User: The nanobody here covers a patch of strands and neighbouring loops on a methyltransferase domain-containing protein from an Acidobacteriota bacterium.

Target: MLRVTREELLDHDLGTEEEVRASLEDLWRINRRLGGVSSNLKLLERFFAKTGPHAVRVLDVGAGDARLARRLREKLAAQKIRADIVALDRRPSHLGMSVNGDRLPSVAADVFRLPFRNEAFDVVMCNLFFHHFSGETARDLLGRMADAAREAVLVNDLERHWLAYSFIRCARPFARSRITRHDGPASVRQAYTRPELEALVREAGFMLFETMRLSPFRWGLILWKA

Starting nanobody: QVQLQESGGGSVQAGGSLRLSCVASGSLNDYDMLDWYRQAPGKQRELVAGIFGIDRIYYGDFVKGRFTISRDNAKNTVYLQMDSLKPEDTAVYYCAALIILPNGKIKDYWGHGTQVTVSS

A model of the two together, with the target as the first chain:
């Protein structure tokens, strides 16, 4: 299955407030069903296996309404690991979709112009976000995230696979938002395979990294900062 | 508008100690990040130590237990106690403060810096 780049409606906020809210809810359901929480925990557990358990200051890039980030914080706390997470998304409307009083510190910014000093966070992570970028832009994004990270960059995204594509296509009638019905299949077609990801990481100049299978439909990447 | 004033820099011999202070206008509880950075000549600024929220303390890898960050809310002051100083610690040390606003914008403030020189 060849990689195809396609514009996503949610990235351009091309919808009513209700459509955007519905799409963020669909994304949370997709994350739950596709192992979004468990796969990100698996990636974090690999990180802590190398570094030892410790408190971490985390930037979540492309966080949407930050529901996944809050869930990860809760799961780590249950393991007695403190994670102080700042949620970052390009659109203030996405961050404003957070509905409960347990809000994370939230920043609306361009990921290519992160408003943070170098090494402001121990870990910089993103989930279901990296597949939007290709070529030089994807390499630049890795560089921006790495600059803000002190210990590691953690990336969790879809693997481009015909089974994942077929599943998302079959699930389209159950999506509440027209944004999700459009963006779901587009996301799988934009996804990387692991060999493509590894080549891109090397082209970006990173030598200390590892990739892994997080689930049937997800790969993980850890870029190690020395 | 926030003002940050560093003090306590100077020259010491290797193995010596210094205590840096950063006095902030307003309450320290209003800041999401209170950090010390340093910049050696010809190098980029790097994190030395930081406080997230009230009490979440973080250190740069090179610190290795030699420095301690703390805060005194009554004096609106952040401290950096630097012990076992090495010539590699020679740099300008900057206090930095960041506020994350409810609308997702940030306010980012820097002090003017204080020089620390460690002679061998």
């Amino acid at each position: 299955m060849l990689r195809v780049t396609r514009e996503e409606l949610l990235d351009h906020d091309l919808g009513t407030e209700e459509e955007v809210r519905a799409s963020l809810e669909d994304l949370w359901r997709i994350n739950r069903r596709l192992g979004g929480v468990s796969s990100n925990l698996k990636l974090l557990e690999r990180f802590f296996a190398k570094t030892g358990p410790h408190a971490v200051r985390v930037l979540d890039v492309g966080a949407g309404d930050a529901r996944l980030a809050r869930r990860l914080r809760e799961k780590l706390a249950a393991q007695k690991i403190r994670a102080d997470i700042v949620a970052l998304d390009r659109r203030p409307s996405h961050l404003g979709m957070s509905v409960n009083g347990d809000r994370l510190p939230s920043v609306a910014a361009d990921v290519f112009r992160l408003p943070f000093r170098n090494e402001a966070f121990d870990v910089v992570m993103c989930n279901l976000f990296f597949h939007h970028f290709s070529g030089e832009t994807a390499r630049d994004l890795l560089g921006r995230m790495a600059d803000a990270a002190r210990e590691a960059v953690l990336v969790n995204d879809l693997e481009r696979h015909w089974l994942a594509y077929s599943f998302i296509r079959c699930a389209r009638p159950f999506a509440r938002s027209r944004i999700t019905r459009h963006d779901g299949p587009a996301s799988v077609r934009q996804a990387y395979t692991r060999p493509e990801l590894e080549a891109l990481v090397r082209e970006a100049g990173f030598m200390l990294f590892e990739t892994m299978r997080l689930s049937p439909f997800r790969w993980g990447l850890i870029l190690w900062k020395a | 508008q926030v003002q940050l004033q560093e003090s306590g820099g100077g020259s010491v011999q290797a193995g010596g100690s210094l205590r840096l202070s950063c006095v902030a206008s307003g309450s320290l509880n209003d800041y999401d990040m209170l950090d010390w950075y340093r910049q050696a000549p010809g190098k980029q600024r790097e994190l030395v130590a930081g406080i997230f929220g009230i009490d979440r303390i973080y250190y740069g890898d090179f610190v290795k237990g030699r420095f301690t960050i703390s805060r005194d809310n009554a004096k609106n002051t952040v401290y950096l106690q630097m012990d076992s100083l090495k010539p590699e610690d020679t740099a300008v040390y900057y206090c930095a403060a960041l506020i994350i606003l409810p609308n997702g914008k940030i306010k980012d403030y820097w002090g003017h810096g204080t020089q620390v020189t460690v002679s061998s």

How do they meet?

Expert: The structures and the effects of each substitution are all computed predictions, not measurements. The binder's CDR1 and CDR2 gather around target Arg57 and Asp84. CDR3 lies across a nonpolar stretch that includes target Val86, Val107 and Phe116, and joins framework residues around target Arg117.

User: What does R56D/Y59W/G104M do to the binder?

Expert: Predicted affinity falls sharply, and the mutant has no reliable pose. Originally, binder Arg56 forms a salt bridge with target Asp84, while the backbones of binder Tyr59 and Gly104 hydrogen-bond to target Arg150 and Ala108, respectively. An aspartate might repel Asp84, but no single substitution can be blamed.

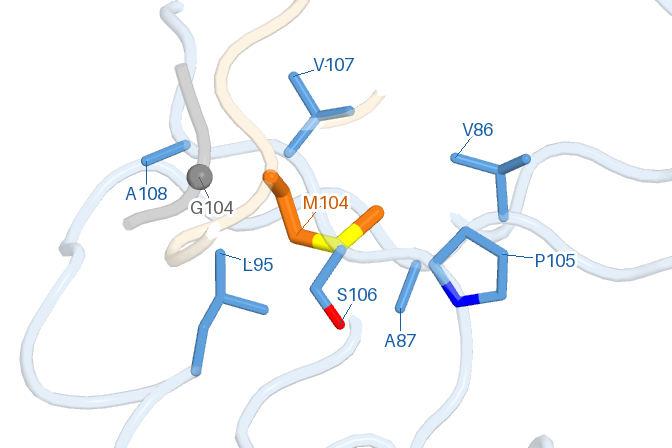
G104M overlaid on the earlier pose near target Val107 and Ala108, with the old residue gray, the new one orange and the target blue. Here and below, any dashes link polar atoms that lie close in one sampled model; the text follows the consensus of the predictions, so the two can differ.

User: And M33I?

Expert: The modelled interface deteriorates badly. Binder Met33 rests against target Arg57 and Phe121, whereas the mutant cannot be placed with confidence. A shorter, branched side chain may fit poorly where flexible methionine reaches.

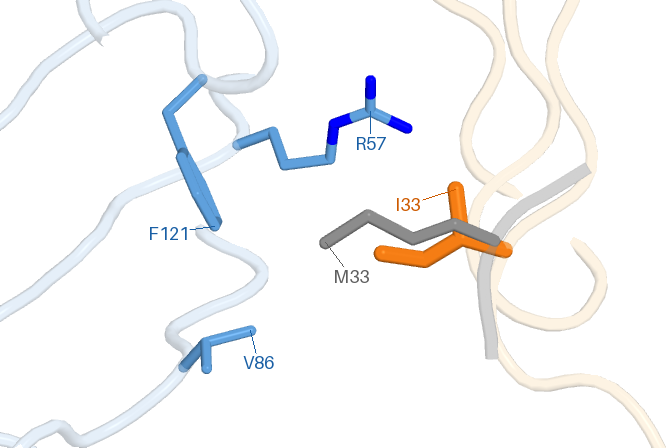
M33I overlaid on the earlier pose, beside target Arg57, Val86 and Phe121.

User: What about F52M?

Expert: Predicted affinity rises, making this the best design so far. Binder Phe52 lies against target Arg57, Asp84 and Val86, and methionine keeps the Arg57 and Asp84 contacts. Since a contact disappears, the gain may come from a flexible chain fitting more easily than a rigid ring.

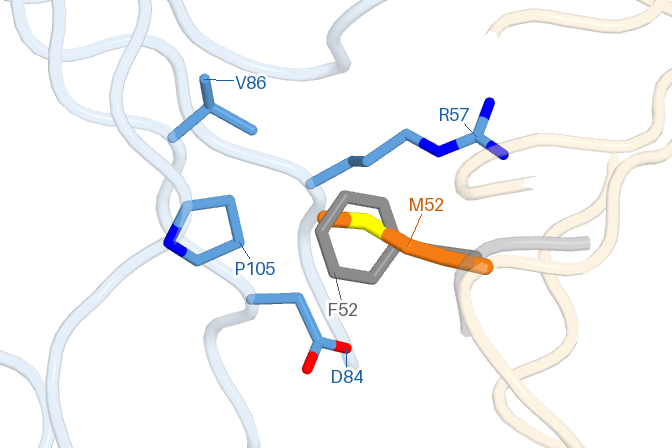
F52M with target Arg57, Asp84 and Val86.

User: Suppose R56N is added to that.

Expert: The modelled interface improves, so R56N is carried forward with F52M. Binder Arg56 pairs with target Asp84, but also sits against the positive target Arg82. Asparagine touches and hydrogen-bonds to both. A neutral polar group plausibly suits these mixed charges better.

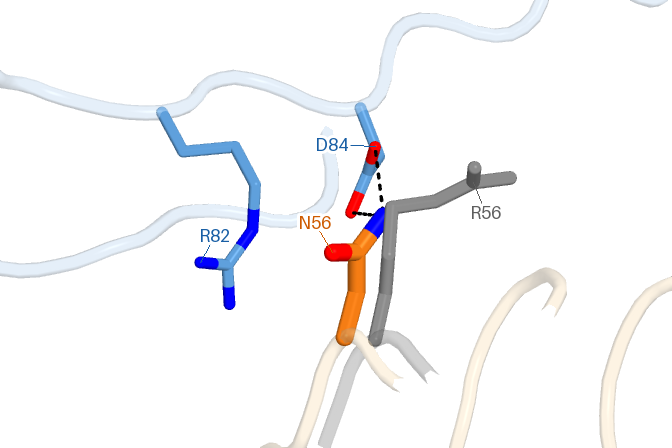
R56N with target Arg82 and Asp84.

User: How does Y58R fare?

Expert: Predicted affinity falls, and tyrosine stays. Binder Tyr58 lies along target Ala55, Val56 and Arg57 and hydrogen-bonds to Asp84. Arginine instead bonds to the target's Ala120 backbone and forms a salt bridge with Asp122, but approaches the like charges of target Arg57 and Arg150. Elsewhere, binder Asp55 gains a salt bridge to target Arg82, and binder Tyr37 loses its hydrogen bond to target Arg117. Repulsion and lost packing may outweigh the gains.

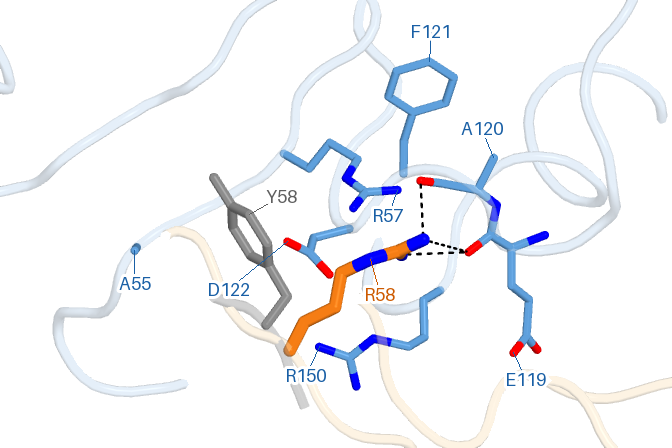
Y58R among target Ala55, Arg57, Asp122 and Arg150.

User: What happens with D35E/A96T/I106L?

Expert: There is a large fall in predicted affinity, with no dependable pose. In the best design so far, binder Asp35 forms salt bridges with target Arg57 and Arg117, binder Ala96 grazes Arg117, and binder Ile106 contacts target Val107, Pro115 and Phe116. These modest changes in shape may disturb a close fit, though their effects cannot be separated.

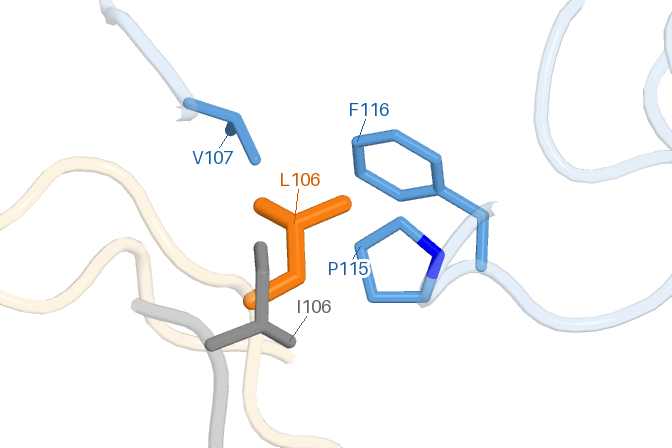
I106L overlaid on the earlier pose, near target Val107, Pro115 and Phe116.

User: And I100M?

Expert: The modelled interface deteriorates severely, leaving the binder's placement uncertain. Binder Ile100 nestles against target Val86 and Val107. Methionine is also nonpolar, so isoleucine's compact, branched shape probably matters.

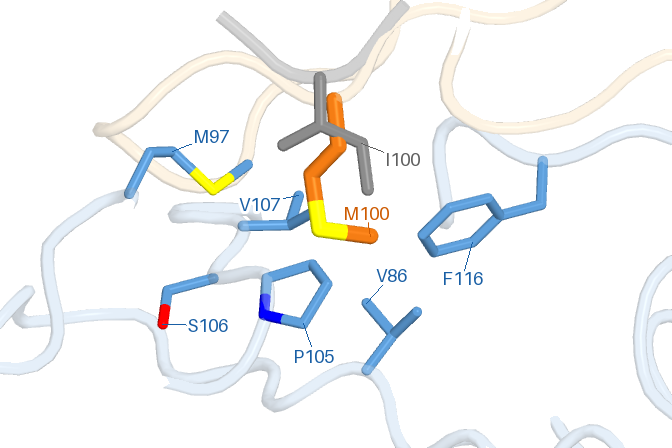
I100M overlaid on the earlier pose, near target Val86 and Val107.

User: What does I57R/I106A/K107Y do?

Expert: Predicted affinity rises, and all three substitutions join the best design so far. Binder Ile57 only brushes target Arg82, whereas the new arginine hydrogen-bonds to it through its own backbone. Binder Ala106 still touches target Val107 and Pro115 but gives up Phe116, and binder position 107 has no consistent contact before or after.

Elsewhere, binder Ala96 settles against target Arg117, while binder Tyr37 and Asp108 gain hydrogen bonds to the backbones of target Glu119 and Arg117, respectively. This suggests closer seating on that loop, with no one substitution earning the credit.

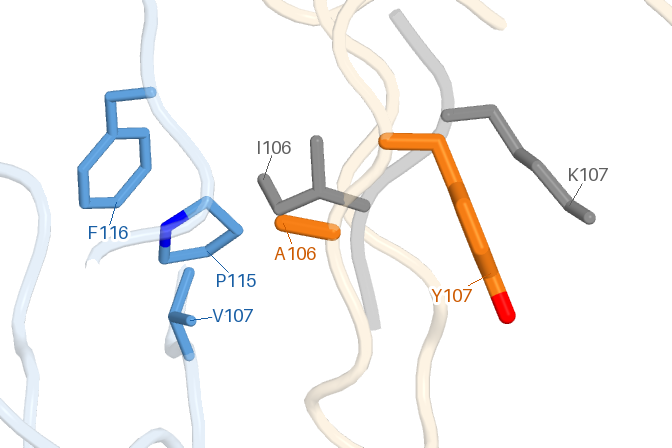
I106A/K107Y with target Val107, Pro115 and Phe116.

User: How about N29S/Y58R/P102D?

Expert: The modelled interface deteriorates, so the mutant is set aside. Binder positions 29 and 102 make no lasting target contact in either form. Binder Arg58 again trades much of tyrosine's packing for a salt bridge to target Asp122, close to the positive target Arg57 and Arg150.

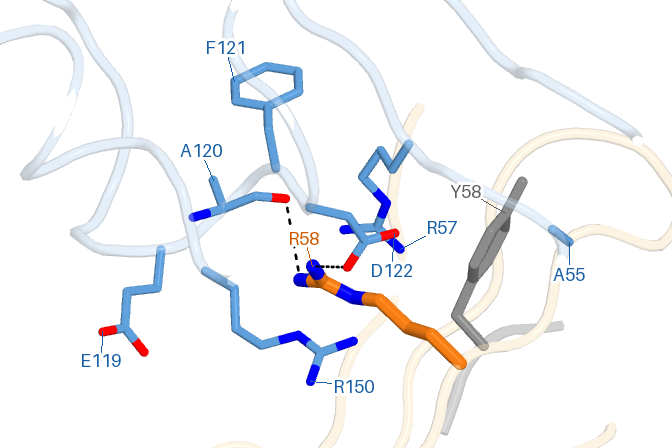
Y58R from this mutant, with target Arg57, Asp122 and Arg150.

User: And Y31S/Y58R/P102D?

Expert: Predicted affinity is about unchanged, and the mutant is not kept. Binder Arg58 pairs with target Asp122 amid the like charges of target Arg57, Arg117 and Arg150. Binder Ser31 newly touches target Pro105, and binder Asp102 skims target Met97. The binder's Asp55 and Asn56 also gain contacts, while its Tyr37, Ala96 and Ala106 lose some. The rearrangement may offset the cost of Y58R.

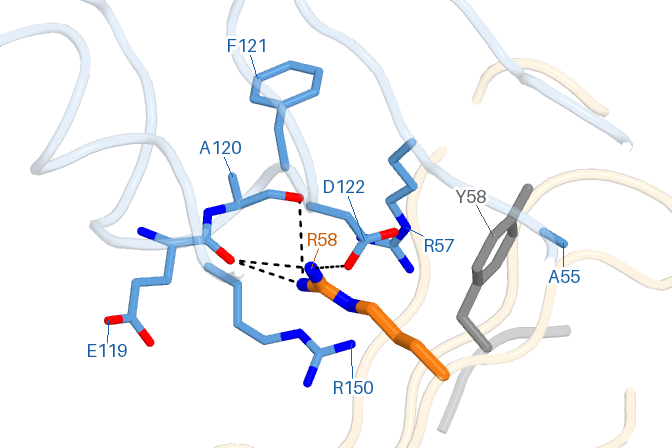
Y58R from this mutant, with target Arg57, Glu119, Ala120 and Asp122.

User: What is the effect of D35I?

Expert: Predicted affinity falls steeply, and no trustworthy pose emerges. Isoleucine cannot replace the salt bridges from binder Asp35 to target Arg57 and Arg117, which suggests that these arginines need a negative partner.

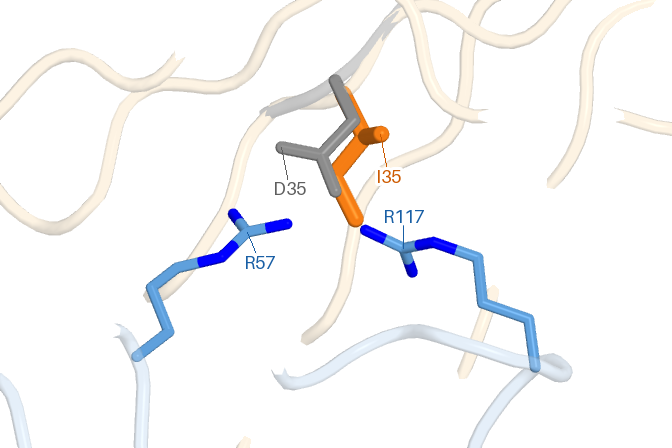
D35I overlaid on the earlier pose, with target Arg57 and Arg117.

User: What about A97S/I100D/A106L?

Expert: The modelled interface deteriorates greatly, and the new contacts are uncertain. Beforehand, binder Ala97 just reaches target Arg117, binder Ile100 covers target Val86 and Val107, and binder Ala106 meets target Val107 and Pro115. Putting a charge against the valines is a likely cost, though leucine's bulk or the serine could contribute.

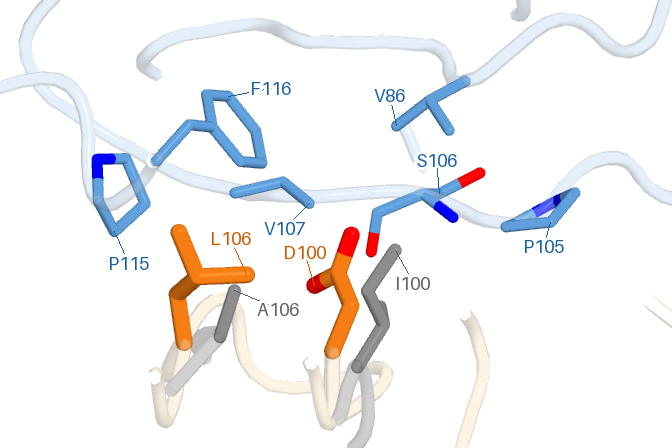
I100D/A106L overlaid on the earlier pose, near target Val86, Val107 and Pro115.

User: And Y58R alone, on the best design so far?

Expert: Predicted affinity falls. Binder Arg58 reaches target Ala120 and Asp122, but gives up tyrosine's contacts with target Ala55, Val56 and Asp84, and again sits near target arginines. Binder Tyr37 also loses its bond to the target's Glu119 backbone. The new salt bridge apparently does not cover these costs.

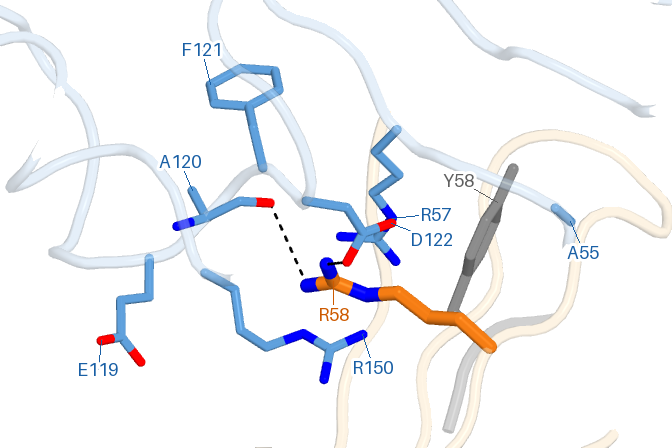
Y58R alone, with target Ala55, Arg57, Asp122 and Arg150.

User: How does N56W turn out?

Expert: The modelled interface deteriorates sharply. Binder Asn56 touches target Arg82 and hydrogen-bonds to Asp84, while tryptophan finds no stable partner. The binder shifts, and its Met52 leaves target Arg57. The large ring is probably a poor match for this polar site.

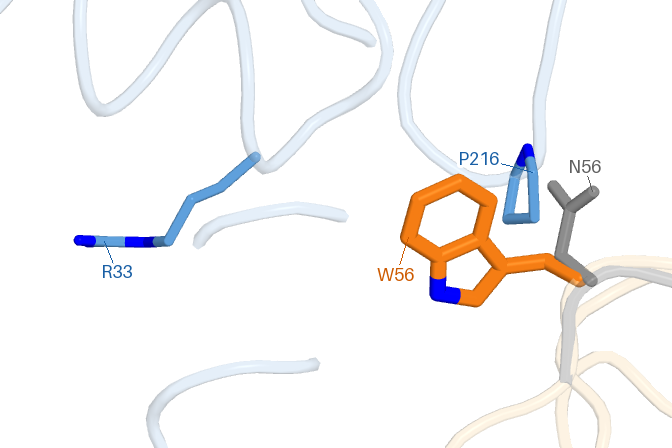
N56W with the old binder overlaid on the new pose, showing target Arg33 and Pro216.

User: What does G104V do?

Expert: Predicted affinity falls a long way. Binder Val104 keeps glycine's backbone hydrogen bond to target Ala108 and adds packing against target Leu95, Ser106, Val107 and Ala108. The contacts do not explain the loss, though the loop may need a backbone shape that glycine adopts more easily.

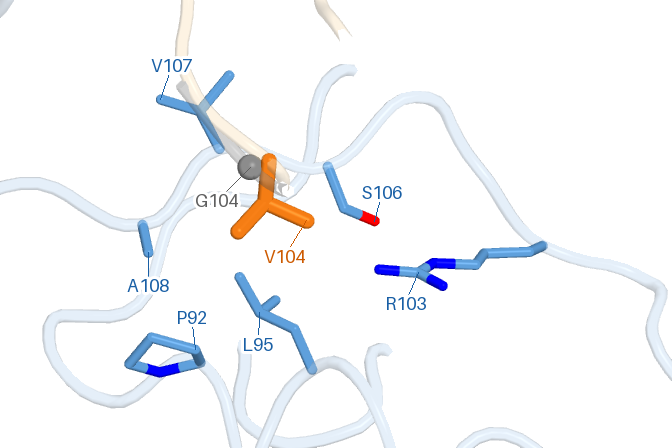
G104V with target Leu95, Ser106, Val107 and Ala108.

User: And L101Y?

Expert: Predicted affinity holds roughly steady, and leucine stays. Either side chain at binder position 101 only grazes target Ser106, consistent with a peripheral role.

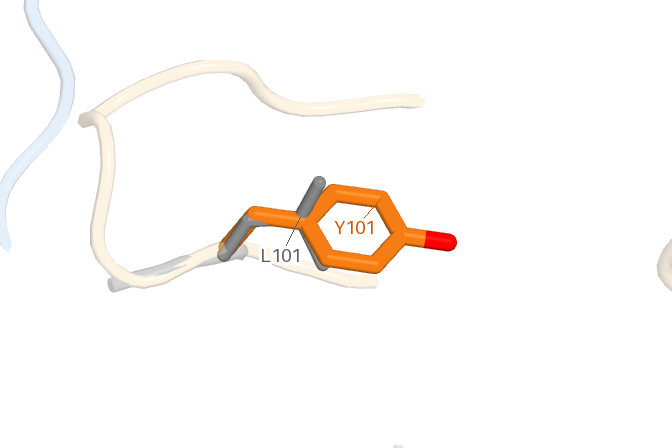
L101Y, with no target residue near enough to draw.

User: Which design is best overall?

Expert: The one carrying F52M/R56N/I57R/I106A/K107Y. Its predicted affinity is far above the starting nanobody's, and its interface is modelled with confidence.

Final nanobody: QVQLQESGGGSVQAGGSLRLSCVASGSLNDYDMLDWYRQAPGKQRELVAGIMGIDNRYYGDFVKGRFTISRDNAKNTVYLQMDSLKPEDTAVYYCAALIILPNGKAYDYWGHGTQVTVSS

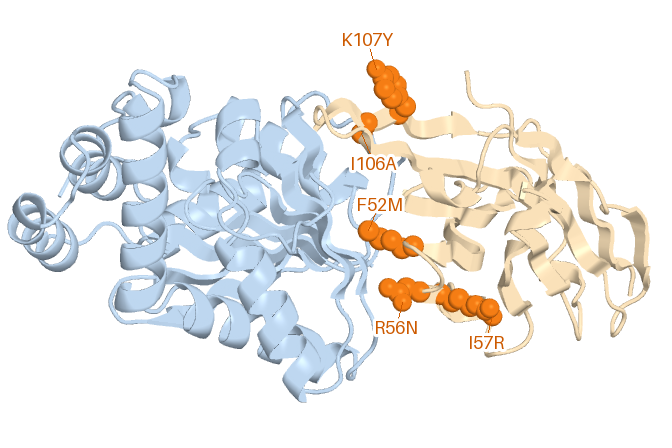
The final complex, with the target pale blue, the binder pale orange and the side chains that differ from the start as orange spheres.

User: What does this target want from a binder?

Expert: The predictions favor acidic partners for target Arg57 and Arg117: binder Asp35 for both and binder Asp108 for Arg117, which binder Tyr37 and Trp110 also flank. Around target Arg57, Arg82 and Asp84, they favor flexible methionines at binder positions 33 and 52, a small, neutral, polar asparagine at 56, and tyrosine at 58.

On the nonpolar stretch, they favor binder Ile100 against the target valines, with binder Leu98 on target Phe116 and binder Gly104 bonded to the target backbone. The binder's small Ala106 is supported only together with its Arg57 and Tyr107.

In the binder, the predictions argue against removing the charge at 35, branching at 33 or 104, a bulky ring at 56, arginine at 58, and replacing isoleucine at 100. Shape and surrounding charge appear to matter more than simply adding contacts.